# Shaping a nanobody against a bacterial synthase

A tryptophan on a helix is the bulkiest landmark of this site on isopropylmalate/homocitrate/citramalate synthase, a bacterial protein of which the sequence here may be a single domain. The binder is a nanobody (VHH). All structures and outcomes below come from a structural model, so they are likely but untested predictions.

Target sequence: MKGVEIVKAYYNSFNQKDWQGMLDLLDENIRHESNQGDVRVGKEKFTAFLQKMDESYEETLTDMVFLAEETGTRVAVEFVVNGIYKKGEEGLPEAHGQTYVLPAGAFLEVKDGKITRVTTYYNLTLWIELVSK

Starting nanobody: QVQLQESGGGLVQAGGSLRLSCVASGRTKGIKMFVWFRQAPGKERKFVAAIYENGPAYAESVKGRFTISRDNAKNTVHLQMNSLKPEDTAVYYCHSFVDRIEDHYWGKGTQVTVSS

In silico complex, binder last:
Amino acid sequence: MKGVEIVKAYYNSFNQKDWQGMLDLLDENIRHESNQGDVRVGKEKFTAFLQKMDESYEETLTDMVFLAEETGTRVAVEFVVNGIYKKGEEGLPEAHGQTYVLPAGAFLEVKDGKITRVTTYYNLTLWIELVSK
Amino acid sequence: QVQLQESGGGLVQAGGSLRLSCVASGRTKGIKMFVWFRQAPGKERKFVAAIYENGPAYAESVKGRFTISRDNAKNTVHLQMNSLKPEDTAVYYCHSFVDRIEDHYWGKGTQVTVSS
């Protein structure tokens, strides 16, 4: 399966809330980072991330555009996050079920039919503004 | 990994002023905002003030008395606390984050004590 096809399947699983479907596409030593934060390695940490995502947010990605370089090992994706903010935590604005529409993007690496890196970017300041009304 | 270090706490009489500082070090590229919280003995940690790229926000209990600002060196934030009241007595914590889910950072806190 070519890199773009694997990444499309990954985000289709996200939109179906099929967390196991996402995990099945990941390398055992998946590297995960967002917004230039710390890099976390492995499916155990990725699973913990998905659990917090599922608990706090309900998100559907739309307007997705998939780009790949010639070898298909590096993939970029732009998309729009359509979300509901369900549960807050200390340090974030309070959650009241607010909805938000948030542009985002990701850079992924694919080797041997598995995703080996997911690097996600979004405008955190914009998200704060959208959910603080 | 990011480290946050607060300074500037101390003992002050009611009506006085203090200026808190928080310095961020380490992998700070993604940090866009700083938040001050405070925790009085036996109580939950409460929001005091935040500074975002688009400006500050304040808890109602401190509006007009506290001012949050950044230094030119982007990795330092200050909280100017004027007209202090005994109810402002707390440990003040600096907080920052780069992501909604992970990469939340807290300082160890600085004690502010306001005597009557």

Residues are numbered sequentially along each chain, not by an antibody scheme. Each round makes a mutation in the baseline, the best design so far, and is compared with it.

## Round 1

Problem: What does M33N, in the nanobody's CDR1, do to the complex?

Solution: It ranks better and becomes the baseline. Methionine packs against target L124 and I128, which asparagine only grazes. Binder V35, F37 and E53 gain packing on target G91, E90 and T125 respectively, while binder R45, N54 and H95 lose contacts. The shorter side chain may let the nanobody settle differently.

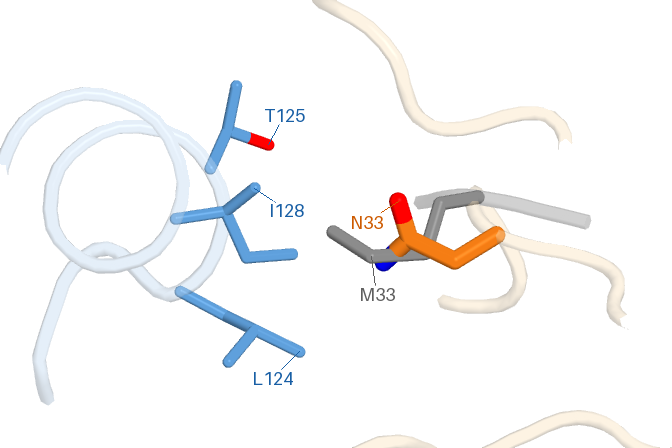
M33N beside target L124, T125 and I128, with the old side chain gray, the new one orange and target residues blue. In every panel, a dashed line is a polar contact in that particular model; a bond that most other predictions lack is treated as absent in the text.

## Round 2

Problem: How does Y105R in CDR3 fare?

Solution: It ranks worse, and tyrosine stays. Arginine forms a salt bridge with target D38, which tyrosine only brushes in this baseline. However, binder V35 and E53 lose their packing on target G91 and T125, which may outweigh the new charge pair.

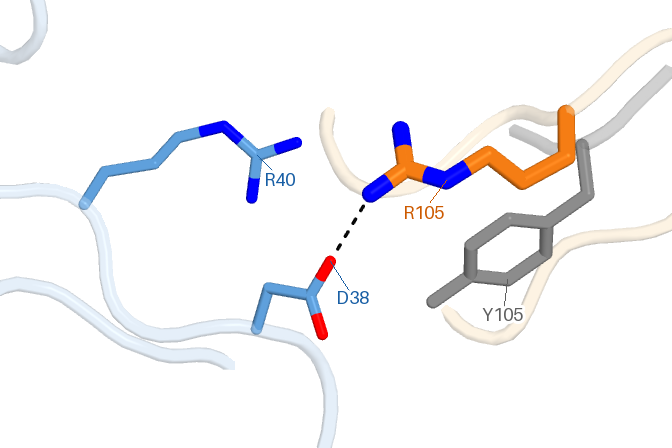
Y105R with target D38 and R40.

## Round 3

Problem: What follows from D99I in CDR3?

Solution: The mutation is predicted to be severely damaging and is dropped. Aspartate packs on target S34 and Y122 and hydrogen-bonds to the latter. Isoleucine packs on target S34 and N35, but its side chain cannot hydrogen-bond. Neighboring binder V98 and R100 also lose bonds to target N35 and Y122, suggesting that aspartate organizes this stretch of loop.

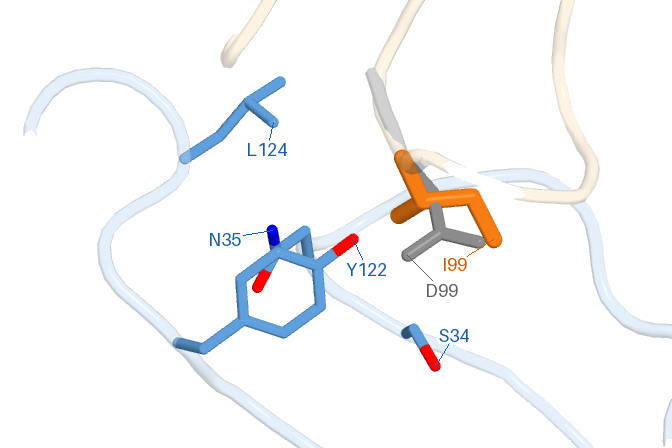
D99I with target S34, N35, Y122 and L124.

## Round 4

Problem: What is the effect of R100L in CDR3?

Solution: It is predicted to destabilize the complex, so arginine remains. Leucine preserves the packing on target Y57, Y122 and W127 and adds L124. It gives up the salt bridge to target E59 and side-chain hydrogen bonds to target Y100 and Y122. This aromatic pocket appears to need a charged tip as well as a hydrocarbon stem.

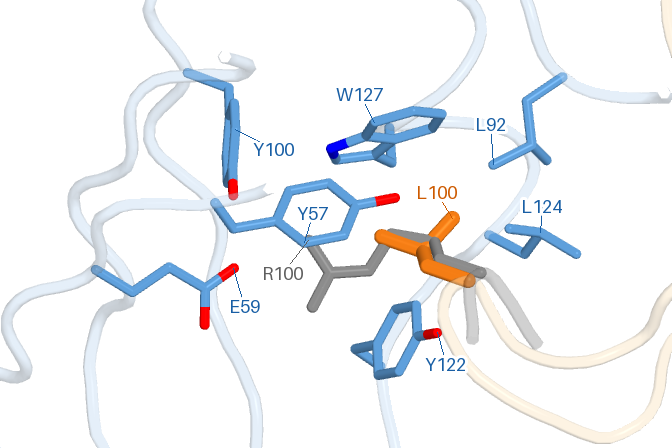
R100L among target Y57, E59, L92, Y100, Y122, L124 and W127.

## Round 5

Problem: How does D103N in CDR3 compare with the baseline?

Solution: It ranks worse and is set aside. Both side chains pack on target G37 and hydrogen-bond to the backbone of target D38. Neutral asparagine removes the like-charge clash with D38 but also the salt bridge to target R40, which seems to matter more.

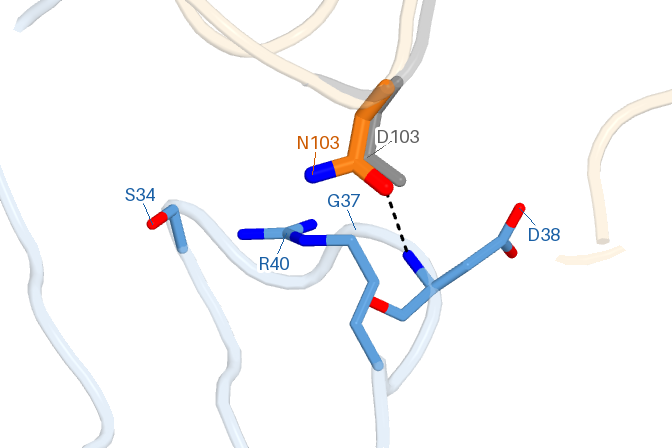
D103N with target S34, G37, D38 and R40.

## Round 6

Problem: What happens with Y105I in CDR3?

Solution: The change is predicted to be damaging, and the baseline stands. Tyrosine's faint touch on target D38 gives way to no lasting contact at all. So small a difference does little to explain the result.

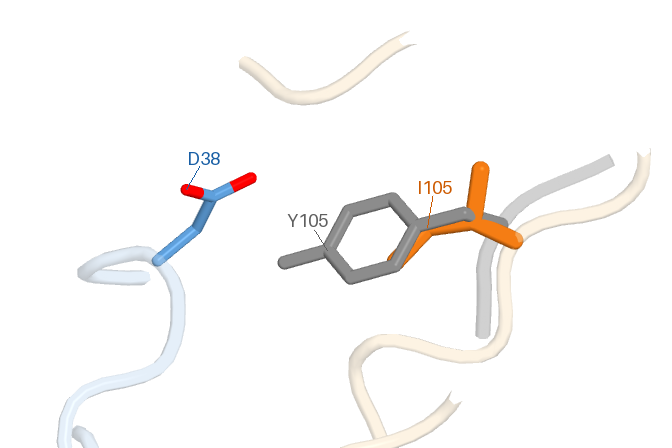
Y105I near target D38.

## Round 7

Problem: What does V98R in CDR3 bring?

Solution: It is predicted to be advantageous and is carried forward. Arginine keeps the backbone hydrogen bond to target N35 but loses valine's packing there. Binder R27 and H95 gain bonds to the backbones of target Q36 and E90, while binder R100 loses its side-chain bond to target Y122. The benefit is probably indirect, since the new side chain has no steady partner.

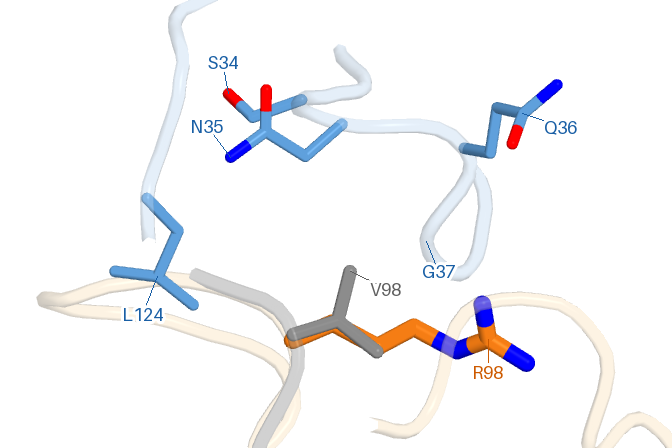
V98R with target S34, N35, Q36, G37 and L124.

## Round 8

Problem: How does the complex respond to Y52W in CDR2?

Solution: The design ranks worse, so tyrosine is kept. Both rings hydrogen-bond to the backbone of target G91 and pack on target P93 and I128; tryptophan also reaches L92. Binder H95 loses its bond to the target E90 backbone, so the larger ring may disturb the fit along this loop.

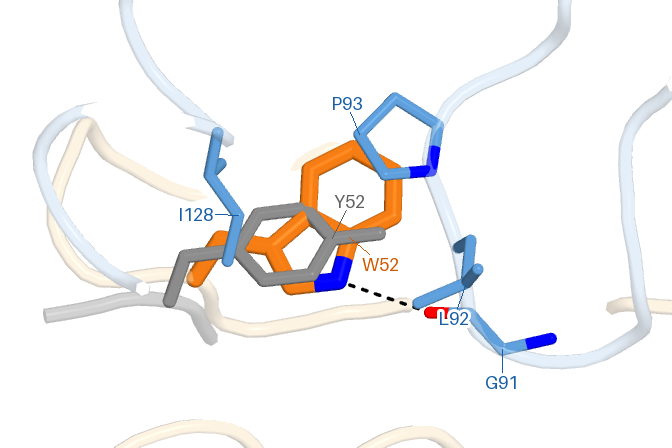
Y52W with target G91, L92, P93 and I128.

## Round 9

Problem: What comes of R98S in CDR3?

Solution: Serine is predicted to destabilize the complex and is not adopted. The backbone bond to target N35 survives, and binder K29, R100 and Y105 gain contacts. The bond from binder H95 to target E90 disappears again, a possible reason for the decline.

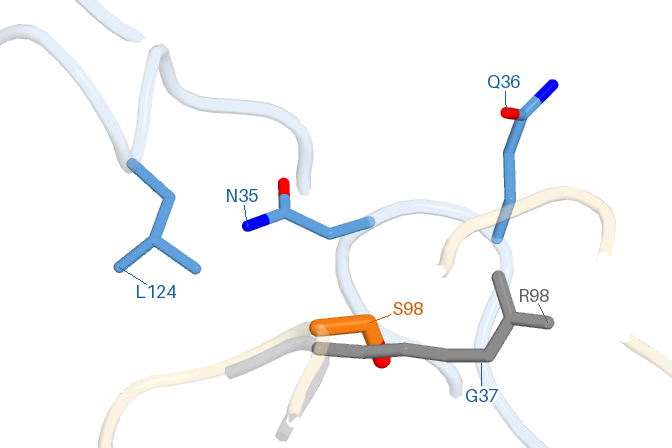
R98S with target N35, Q36, G37 and L124.

## Round 10

Problem: Where does I101L in CDR3 leave the design?

Solution: It is predicted to be tolerated, ranking about level, and isoleucine stays. Both isomers pack on target F49, K52, M53 and Y57. Leucine adds a backbone bond to K52, and binder E102 gains a salt bridge to that lysine, without net benefit.

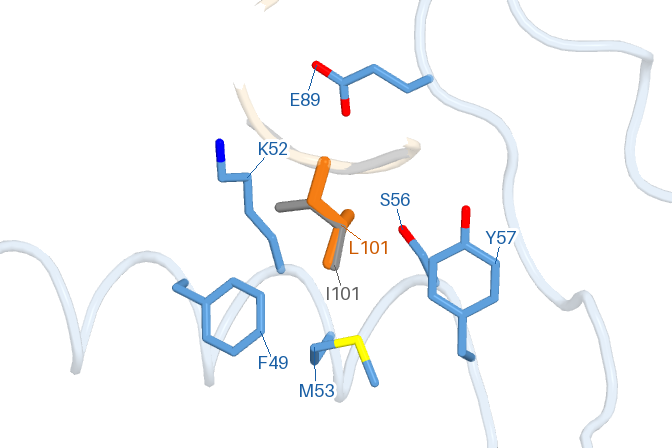
I101L with target F49, K52, M53, S56, Y57 and E89.

## Round 11

Problem: What is the result of Y105H in CDR3?

Solution: Histidine ranks worse and is discarded. Like tyrosine, it only skims target D38, and binder R98 gains a salt bridge to that aspartate. These contacts do not account for the drop.

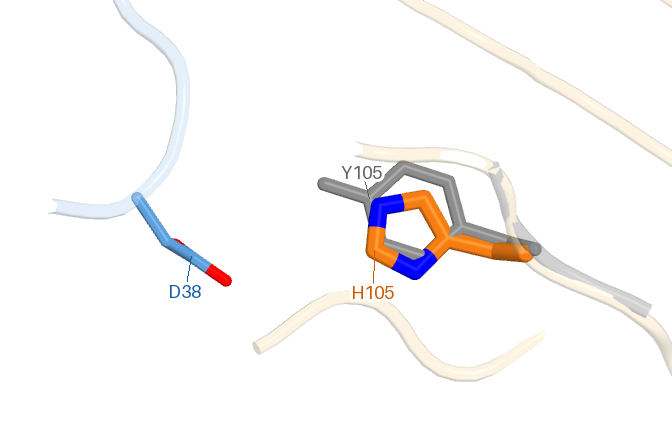
Y105H near target D38.

## Round 12

Problem: What difference does A57R in CDR2 make?

Solution: It is predicted to stabilize the complex and joins the baseline. Alanine has no lasting contact with the target, while the longer arginine just reaches target S132. That light touch leaves the gain largely unexplained.

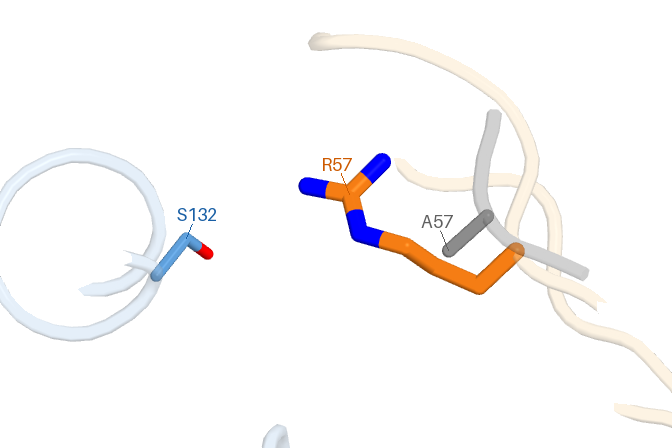
A57R near target S132.

## Round 13

Problem: How does I101F in CDR3 turn out?

Solution: It ranks worse, leaving isoleucine in place. Phenylalanine packs on the same target F49, K52, M53 and Y57 and adds a backbone bond to K52. Binder H95 and R98 lose their bonds to target E90 and N35, and binder E102 leaves target F49. The bulky ring probably displaces CDR3.

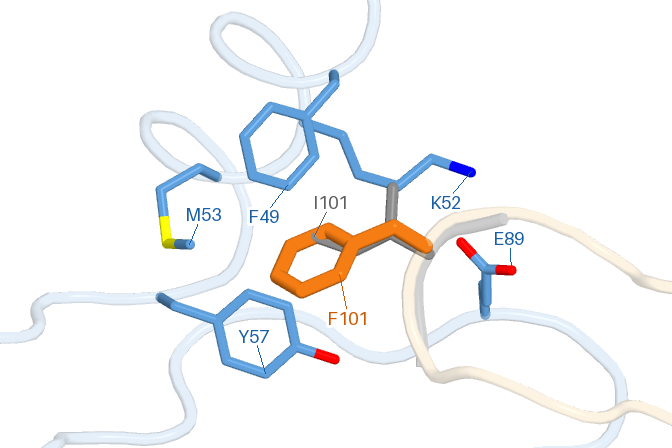
I101F with target F49, K52, M53, Y57 and E89.

## Round 14

Problem: What does Y52E in CDR2 do?

Solution: The design ranks far worse and is dropped. Glutamate packs on target T125, abandoning tyrosine's bond to target G91 and its packing on P93 and I128. Binder V35, F37 and E53 lose contacts too. A negative charge seems poorly suited to this largely nonpolar patch.

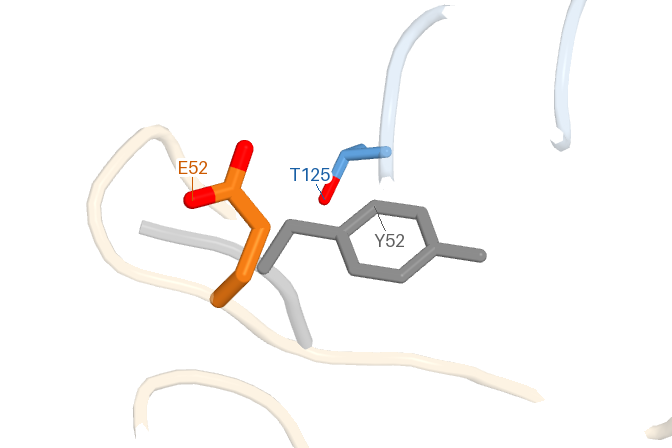
Y52E near target T125, with the old binder laid onto the new pose.

## Round 15

Problem: How does R98T in CDR3 measure up?

Solution: The predicted effect is roughly neutral, and arginine is retained. Threonine holds the same backbone bond to target N35, while binder F97 gains packing on target G91 and binder Y105 bonds to target D38. Positive charge thus appears dispensable here. Unlike serine, threonine preserves the bond from binder H95 to target E90.

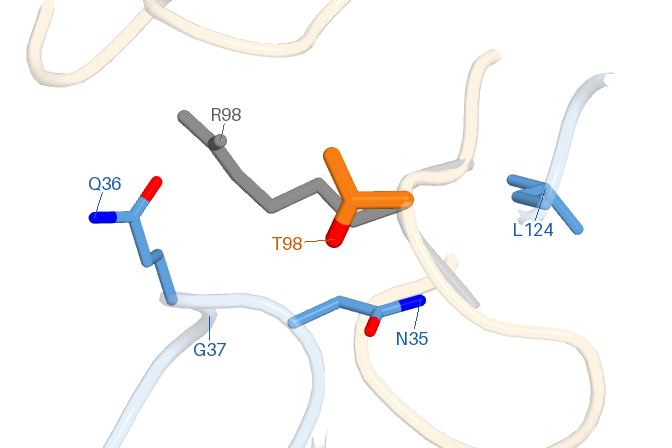
R98T with target N35, Q36, G37 and L124.

## Round 16

Problem: What changes with I101T in CDR3?

Solution: It is predicted to be tolerated, with no clear gain, so the baseline holds. Threonine still packs on target K52 and M53 but no longer reaches F49 or Y57. A backbone bond to K52 and a salt bridge from binder E102 to that lysine may compensate.

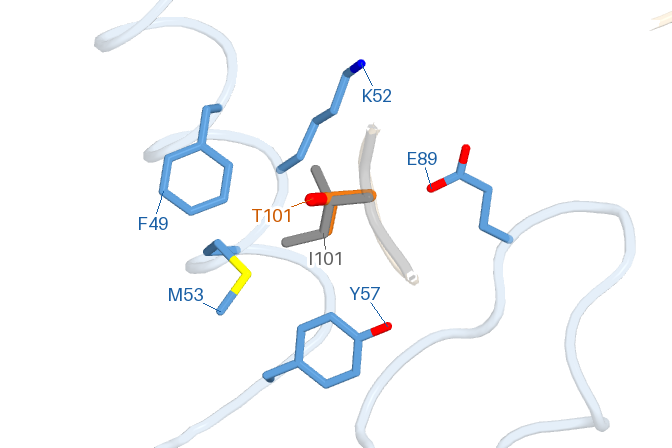
I101T with target F49, K52, M53, Y57 and E89.

## What this target wants from a binder

The best design carries M33N, V98R and A57R. It ranks far better than the start, and its interface is predicted with confidence.

Final nanobody: QVQLQESGGGLVQAGGSLRLSCVASGRTKGIKNFVWFRQAPGKERKFVAAIYENGPRYAESVKGRFTISRDNAKNTVHLQMNSLKPEDTAVYYCHSFRDRIEDHYWGKGTQVTVSS

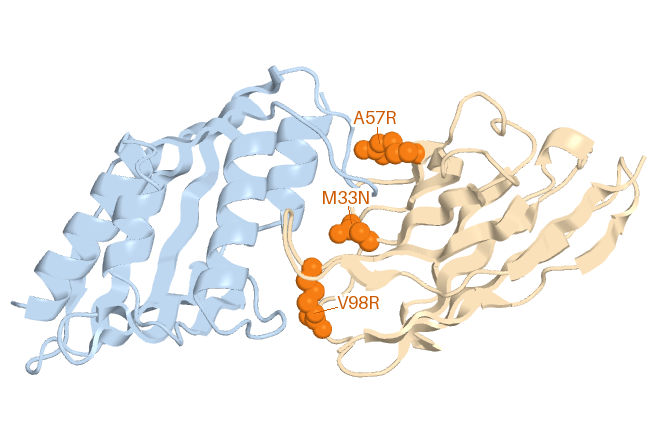
The final complex, with the target pale blue, the binder pale orange and side chains that differ from the start as orange spheres.

The predictions favor a CDR3 that combines packing with well-placed charges. It needs aspartate at 99 to bond with target Y122, arginine at 100 to lie against target W127 and pair with E59, and aspartate at 103 to pair with target R40. Binder F97, which covers target L92, L124 and I128, and binder E102, which also pairs with R40, contribute contacts but are never varied. Position 101 accepts isoleucine, leucine or threonine, and position 98 does best with arginine or threonine.

In CDR2, the predictions favor tyrosine at 52, against target G91, P93 and I128. They also prefer asparagine at binder position 33, arginine at 57 and tyrosine at 105, although these touch the target lightly at most.

Above all, the model argues against isoleucine at binder position 99 and glutamate at 52. It also disfavors removing the charge at 100 or 103, using serine at 98, and adding ring bulk at 52 or 101. An extra local contact is a poor guide when contacts elsewhere come apart.